Student: How does a binder grip a site where greasy side chains lie among charges that need either water or a partner? My target is a putative pre-16S rRNA nuclease from unclassified Candidatus Saccharibacteria, and my design is a 63-residue minibinder.

Target: MKPLEVVGLDVGKVRTGLARGSMAAKLAEPMYSIPTAELTARLKQIIAKSRADILVVGLPRNLDGRDTQQTTWTRAWVNGIKKLVEVPIYWQDEALTTHQANSQQPKAKSLVDEHALAAATILQDFLDSREDLWVAT

Starting design: DRERYERQIRYLLRKILDSLERKGIAGYSPEDKARFKRQFPRLPKEVDVDPAFVEAIRRLLAQ

The predicted pose of the binder on its target:
């Protein structure tokens, strides 16, 4: 049976954003974010509650496709959790800018967690991608 | 980064509308219907969006 539910992660060193999505609807939804240190212990429960058939992890790379220090860290983190989960894990490449804009306006309060939102866009790109191009971890 | 945040919100809103226009709300599973209804009230509040666009989604969700 084809997977119907997917969980997506935007893994950072401090916090991880989570999203869930439907293969049938091709629609991602932001969930929440948690400290990354807590995620390892809670990941099996999160996958089970979401009824997720696969896990998608954003892979941050430079615009030219080269690995960064963050990319290397992310790969190592995923390798550390592979034995903890029983669902397949796929990468979704996400290009990073090397520079954050210095002209940021004062931030208003956000009703949607920004880390969860980033995870949802990563997951949405994955849901829109061709299945034969999925890259297993 | 507020510009990236707003761009991501608009991206997800477009996907909601595209899905509902392609297939009416009645054709989705209960889980997917709930997903549409959870997302819609929050996302438009975060960005300056054409009221006609928001109303189009609202009408499609009410079917």
């Amino acid at each position: 049976m084809k997977p119907l539910e997917v969980v997506g992660l935007d893994v950072g060193k401090v916090r991880t954003g989570l999203a869930r999505g439907s293969m049938a609807a091709k629609l991602a939804e932001p969930m929440y974010s948690i400290p990354t240190a807590e995620l390892t212990a809670r990941l099996k429960q999160i996958i089970a509650k979401s009824r997720a058939d696969i896990l998608v992890v954003g892979l941050p790379r430079n615009l030219d496709g080269r690995d960064t220090q963050q990319t290397t860290w992310t790969r190592a983190w995923v390798n550390g959790i592979k034995k903890l989960v029983e669902v397949p894990i796929y990468w979704q490449d996400e290009a990073l800018t090397t520079h954050q804009a210095n002209s940021q306006q004062p931030k208003a309060k956000s009703l949607v967690d920004e880390h969860a939102l980033a995870a949802a866009t990563i997951l949405q790109d994955f849901l829109d991608s061709r299945e034969d191009l999925w890259v297993a971890t | 980064d507020r510009e990236r945040y707003e761009r991501q919100i608009r991206y997800l809103l477009r996907k909601i509308l595209d899905s509902l226009e392609r297939k009416g709300i009645a054709g989705y599973s209960p889980e997917d219907k709930a997903r549409f209804k959870r997302q819609f009230p929050r996302l438009p509040k975060e960005v300056d969006v054409d009221p006609a666009f928001v109303e189009a989604i609202r009408r499609l969700l009410a079917q």

Tutor: All structures and binding effects here are computed predictions, not measurements. The binder's first helix lies along target L117, T121 and Q124, reaching the acidic D125 and D128. Its second helix covers target L27 and offers arginines to target E5 and E29. Each variant is compared with the baseline, the best design up to that point.

Student: Does binding survive D32Y intact?

Tutor: No, it is predicted to weaken. In the second helix, D32 hydrogen-bonds to target S22, although it sits near the like-charged target E5. Tyrosine removes that repulsion and reaches the backbone of target L27, but gives up the bond to S22. A small polar group may suit this spot better, and D32 stays.

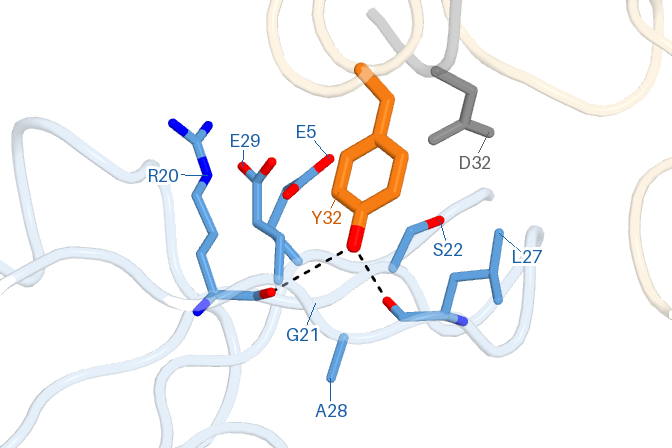
D32Y, with the old side chain gray, the new one orange, and target residues including E5, S22 and L27 blue. Here and below, any dashes link polar atoms that lie close in one sampled model; some don't hold up in repeat predictions, and the text doesn't count them.

Student: Is Q39S+E46A worth synthesizing if my goal is tighter binding?

Tutor: Yes, likely worth it: predicted binding improves, making this the baseline. In the second helix, Q39 merely rests against target E29, whereas serine hydrogen-bonds to it. Alanine at loop position 46 gives up glutamate's contacts with target S110 and L111, while binder R42 gains a hydrogen bond to the backbone of target P30. Either change could be responsible.

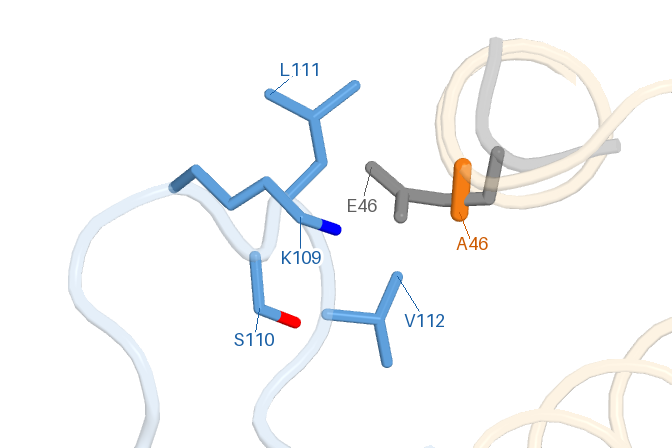
E46A beside target S110, L111 and V112.

Student: Tell me whether L12E+R42M+A46V affects how the binder binds.

Tutor: It seems to: predicted binding weakens sharply, and the baseline stands. The variant has no reliable placement, so its contacts are unknown. In the baseline, first-helix L12 lies against target A120 and Q124, where burying a charge could be costly. But methionine also cannot make R42's backbone bond, and the loop valine's effect is not separated out.

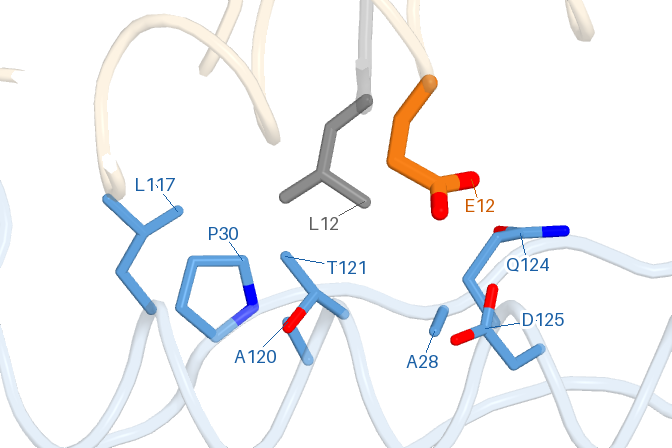
L12E, with the variant laid onto the earlier design's pose, near target L117, A120 and Q124.

Student: Is Y11R+A46M likely to make the binder stickier?

Tutor: No, it is predicted to be far less sticky, so neither change is kept. Y11, in the first helix, lies across target T121 and Q124 and hydrogen-bonds to target D125, while A46 only grazes target V112. Arginine might seem a good partner for an aspartate, but no trustworthy bound arrangement emerges. Losing the ring is one possible cause, and the loop methionine another.

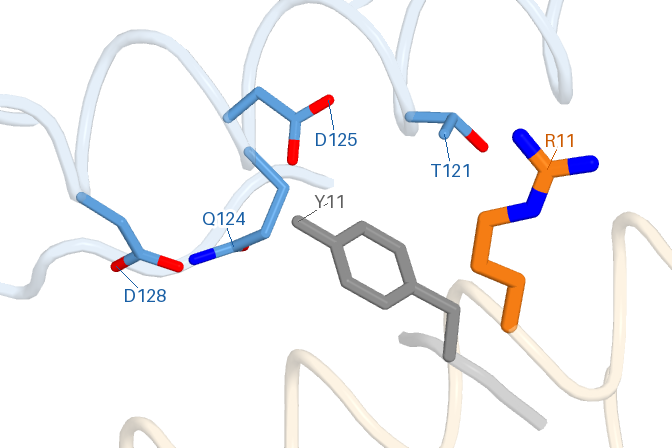
Y11R near target T121, Q124, D125 and D128.

Student: Does binding survive K15E intact?

Tutor: No, it weakens greatly in the prediction. K15, in the first helix, touches target Q124 and forms a salt bridge with target D128. The variant's placement is uncertain, but reversing the charge presumably turns attraction into repulsion. Because this change comes alone, the loss can be assigned to position 15, which remains lysine.

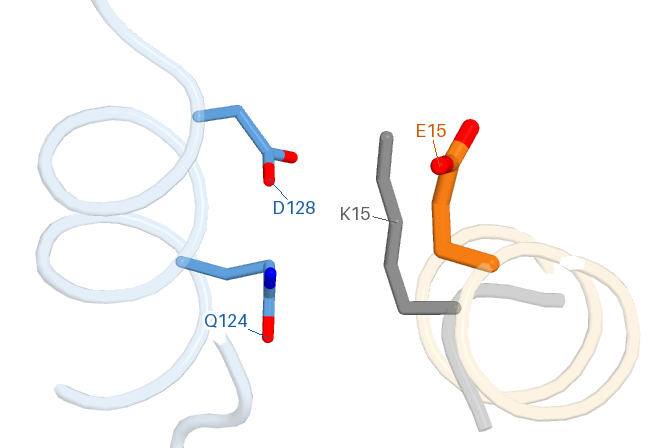
K15E, with the variant laid onto the earlier design's pose, near target Q124 and D128.

Student: Is R42M alone worth synthesizing for tighter binding?

Tutor: No, it is expected to bind worse. This second-helix arginine hydrogen-bonds to the backbone of target P30. Methionine has no side-chain donor and settles against target L111 instead, apparently an inadequate substitute. R42 stays.

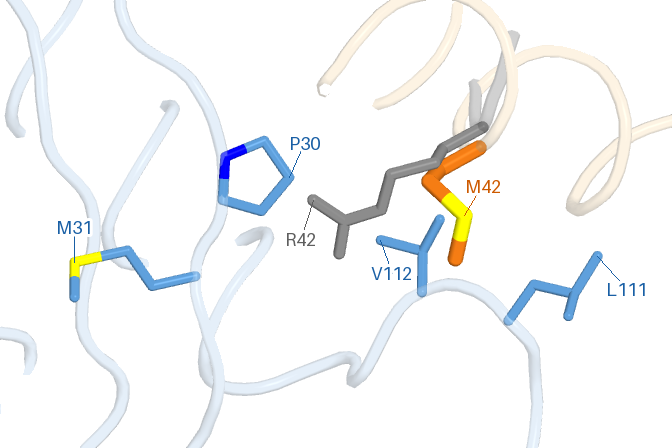
R42M among target P30, M31, L111 and V112.

Student: Tell me whether S19K affects binding.

Tutor: It seems to: predicted binding improves, and K19 joins the baseline. Serine at this first-helix position only brushes target A25. The longer lysine lies against target K26 and L27, hydrogen-bonds to the K26 backbone and forms a salt bridge with target D128. Its reach and charge plausibly outweigh the lost contact between binder I16 and target L27.

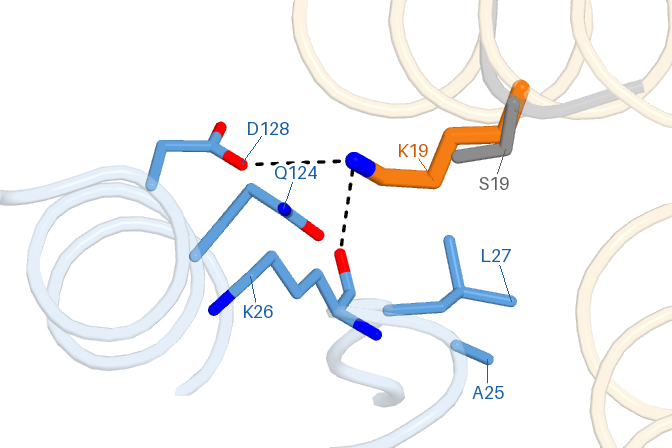
S19K near target A25, K26, L27 and D128.

Student: Is Q8M+R22A+A56R likely to make the binder stickier?

Tutor: No, predicted binding is about the same, and the baseline holds. In the first helix, methionine keeps glutamine's contacts with target L117 and T121 and adds target A118. Binder positions 22 and 56, in the first and third helices, make no lasting contact before or after.

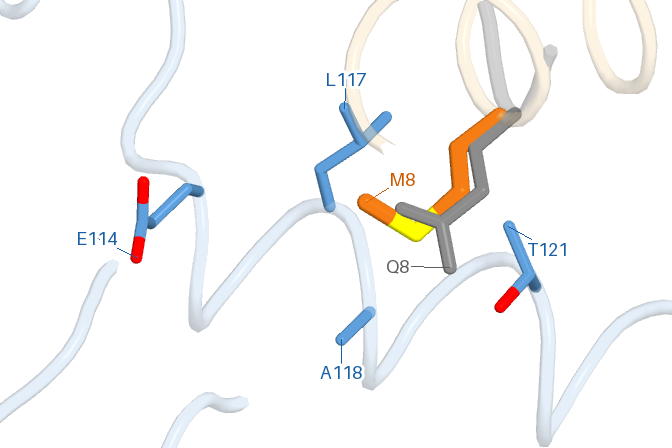
Q8M near target L117, A118 and T121.

Student: Does binding survive Q8M by itself?

Tutor: Yes, it is predicted to stay intact, with no clear gain, so Q8 remains. Methionine again reaches target A118. A nonpolar side chain looks well matched to this patch, but extra contact need not improve a design.

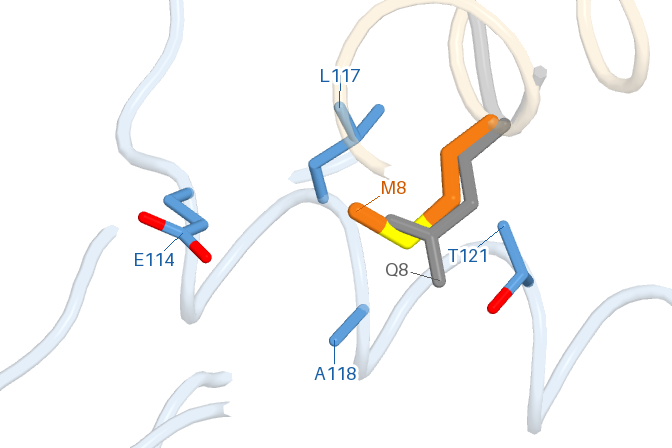
Q8M with target E114, L117, A118 and T121.

Student: Is I9V+V54L worth synthesizing for tighter binding?

Tutor: Yes, likely so: computed binding improves, and both changes are carried forward. First-helix V9 touches target L117 just as isoleucine does, and third-helix position 54 stays off the interface. Binder K45 loses its contact with target L111. These contacts don't explain the gain.

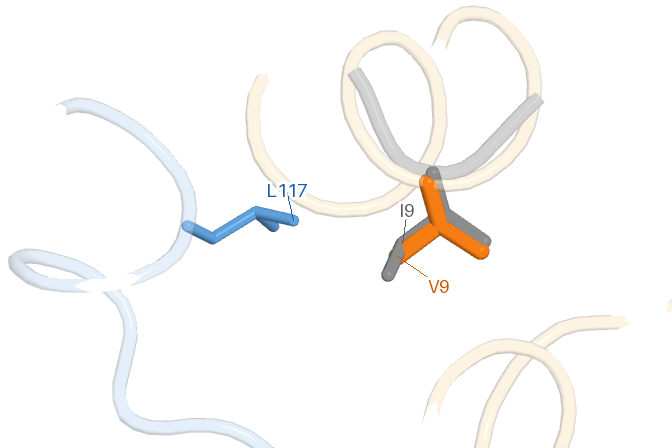
I9V beside target L117.

Student: Tell me whether F36V+R42M affects binding.

Tutor: It seems to: modelled binding weakens, so the pair is dropped. The second-helix ring of F36 rests on target L27, which valine hardly reaches. M42 trades arginine's bonds to the backbone of target P30 and M31 for contact with target L111, and binder K19 loses its backbone bond too. Since R42M is unfavorable alone, valine's share is unclear.

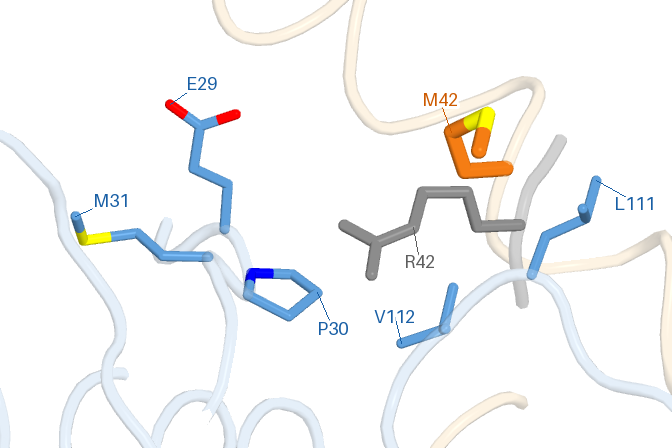
R42M near target P30, M31 and L111.

Student: Is Y28F+E31D+S39N likely to make the binder stickier?

Tutor: No, it is predicted to be much less sticky, and the baseline stands. Loop residue 28 touches target A25 with either ring. In the second helix, the shorter D31 loses glutamate's salt bridge to target R51, while N39 swaps serine's hydrogen bond to target E29 for one to the backbone of target A28. Binder K19 and R35 also slip off target L27. Any of these losses could contribute.

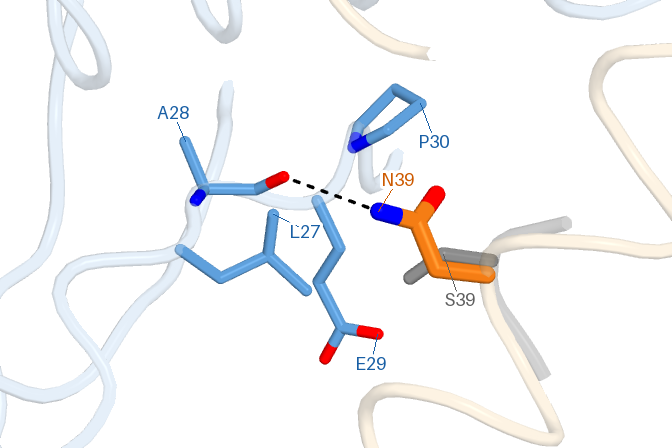
S39N beside target L27, A28, E29 and P30.

Student: Does binding survive D1S intact?

Tutor: Yes, it is computed to be essentially unchanged. Neither aspartate nor serine at the binder's amino terminus engages the target steadily, which fits that result. D1 stays.

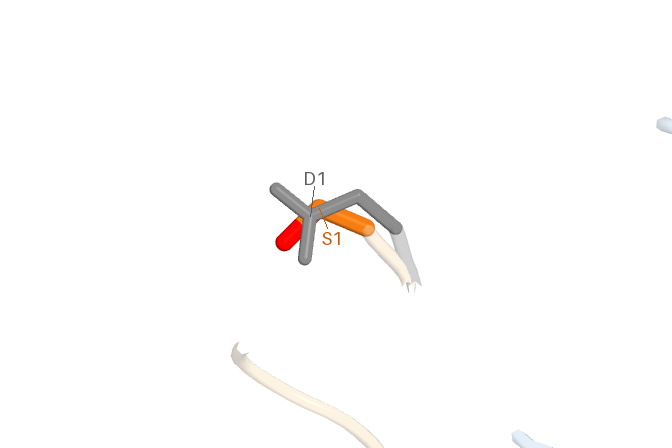
D1S, with no target residue close enough to be drawn.

Student: Is Q8M+R14A+P41E worth synthesizing for tighter binding?

Tutor: Yes, predicted binding improves, and this becomes the baseline. M8 adds target A118 to its neighbors, while binder S39 loses its bond to target E29. Positions 14 and 41, in the binder's first and second helices, have no persistent target contact either way. Q8M alone is neutral on an earlier baseline, so the contacts offer little explanation. Replacing proline might steady the second helix, but no variant isolates that.

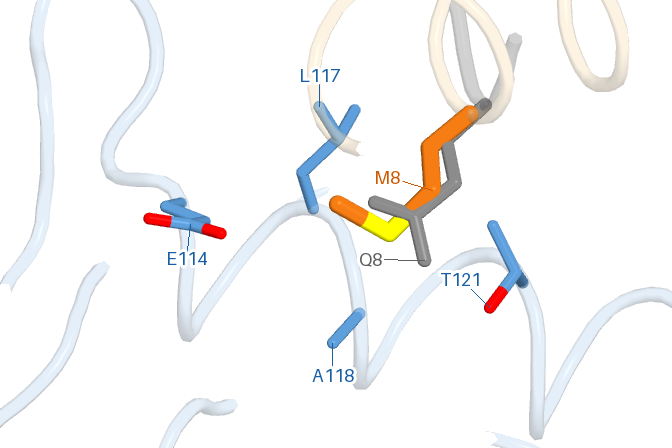
Q8M facing target L117, A118 and T121.

Student: Tell me whether D32L+F36Y affects binding.

Tutor: It seems to: predicted binding weakens greatly, and neither second-helix change is kept. Y36 retains phenylalanine's contacts and adds hydrogen bonds to the backbone of target S22 and L27. However, leucine cannot make D32's bond to target S22, and binder E31 loses its salt bridge with target R51. This echoes D32Y, though the added hydroxyl at 36 may also carry a cost.

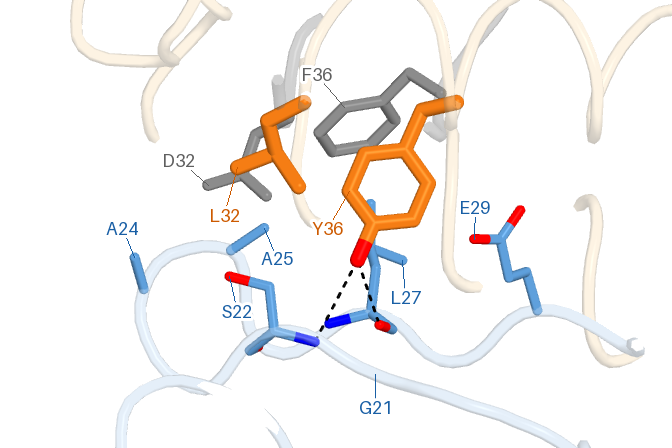
D32L+F36Y near target S22, A25 and L27.

Student: Is Y11F+K45H likely to make the binder stickier?

Tutor: No, it is expected to bind about as well, so the baseline holds. Phenylalanine still lies across target T121 and Q124 but lacks the hydroxyl that bonds to target D125, suggesting that this bond is dispensable. Binder loop position 45 has no regular target partner as lysine or histidine.

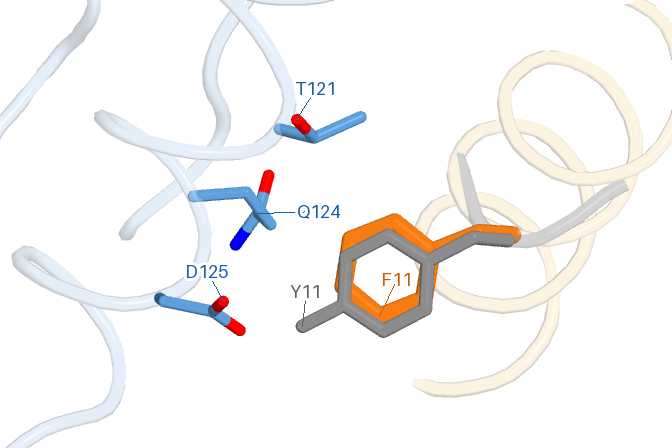
Y11F beside target T121, Q124 and D125.

Student: Does binding survive Y5F+Y11N intact?

Tutor: No, it is predicted to weaken, and both tyrosines stay. First-helix F5 still touches target E114 and L117 but loses tyrosine's contact and backbone hydrogen bond with target V112. N11 loses its hold on the target, and binder M8 and L12 lift off target T121. Since phenylalanine seems tolerated at 11, the missing ring is a plausible cause, as is the missing hydroxyl at 5.

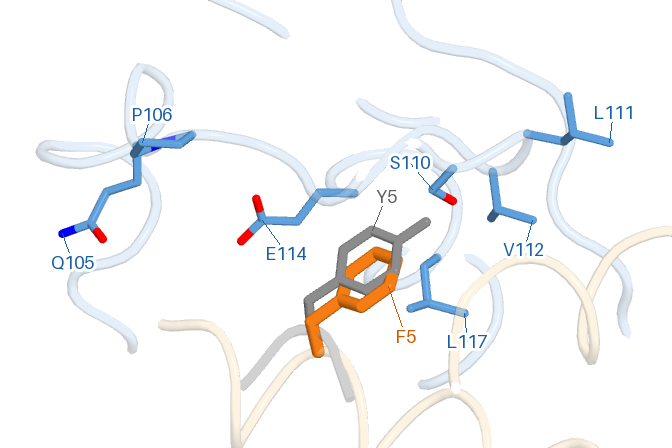
Y5F near target V112, E114 and L117.

Student: Is M8Y+R38Q worth synthesizing for tighter binding?

Tutor: No, it is predicted to bind far worse and is set aside. Tyrosine keeps methionine's contacts and adds target E114, but second-helix Q38 loses arginine's salt bridge with target E29. Binder L12 also parts from target Q124. The lost charge pair, crowding by the new ring, or both could account for this.

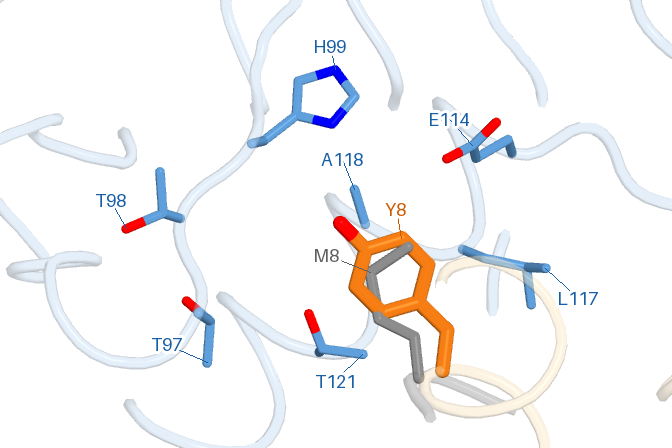
M8Y among target E114, L117, A118 and T121.

Student: Which design comes out best overall?

Tutor: The one carrying Q8M+I9V+R14A+S19K+Q39S+P41E+E46A+V54L. It is predicted to bind far better than the start, with a confidently modelled interface.

Its sequence: DRERYERMVRYLLAKILDKLERKGIAGYSPEDKARFKRSFERLPKAVDVDPAFLEAIRRLLAQ

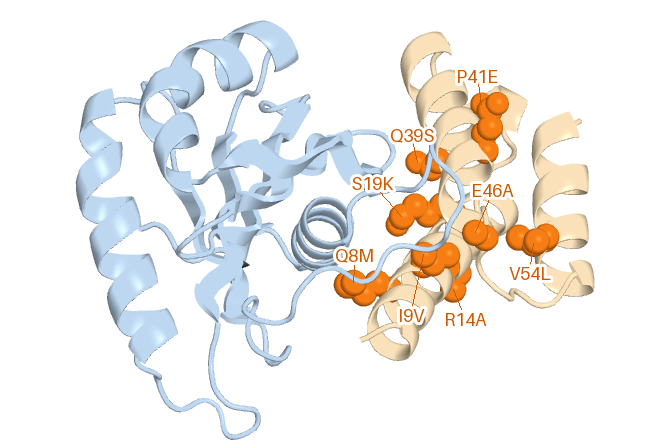
The whole final complex, with the target pale blue, the binder pale orange and side chains that differ from the start as orange spheres.

Student: So what does this target want from a binder?

Tutor: The predictions favor a first helix that lays nonpolar side chains at 5, 8, 9 and 12 around target L117, with Y5 also bonding to the backbone of target V112. Position 11 seems to need an aromatic ring over target T121 and Q124 more than a hydroxyl. Further along, lysines at 15 and 19 pair with target D128, and each is supported by a single change.

On the second helix, they favor arginine at 42 for the backbone of target P30 and aspartate at 32 for target S22. The best design also keeps F36 against target L27, E31 paired with target R51, and R35 and R38 paired with target E29, though none of these is tested alone.

They argue against an acid at 15, methionine at 42 and bulky, largely nonpolar residues at 32. Less certainly, because the evidence comes from combined changes, they discourage a charge at 12, removing the ring at 11 or 36, and neutralizing 38. Here, extra nonpolar contact appears to be a poor trade for a well-placed salt bridge or hydrogen bond.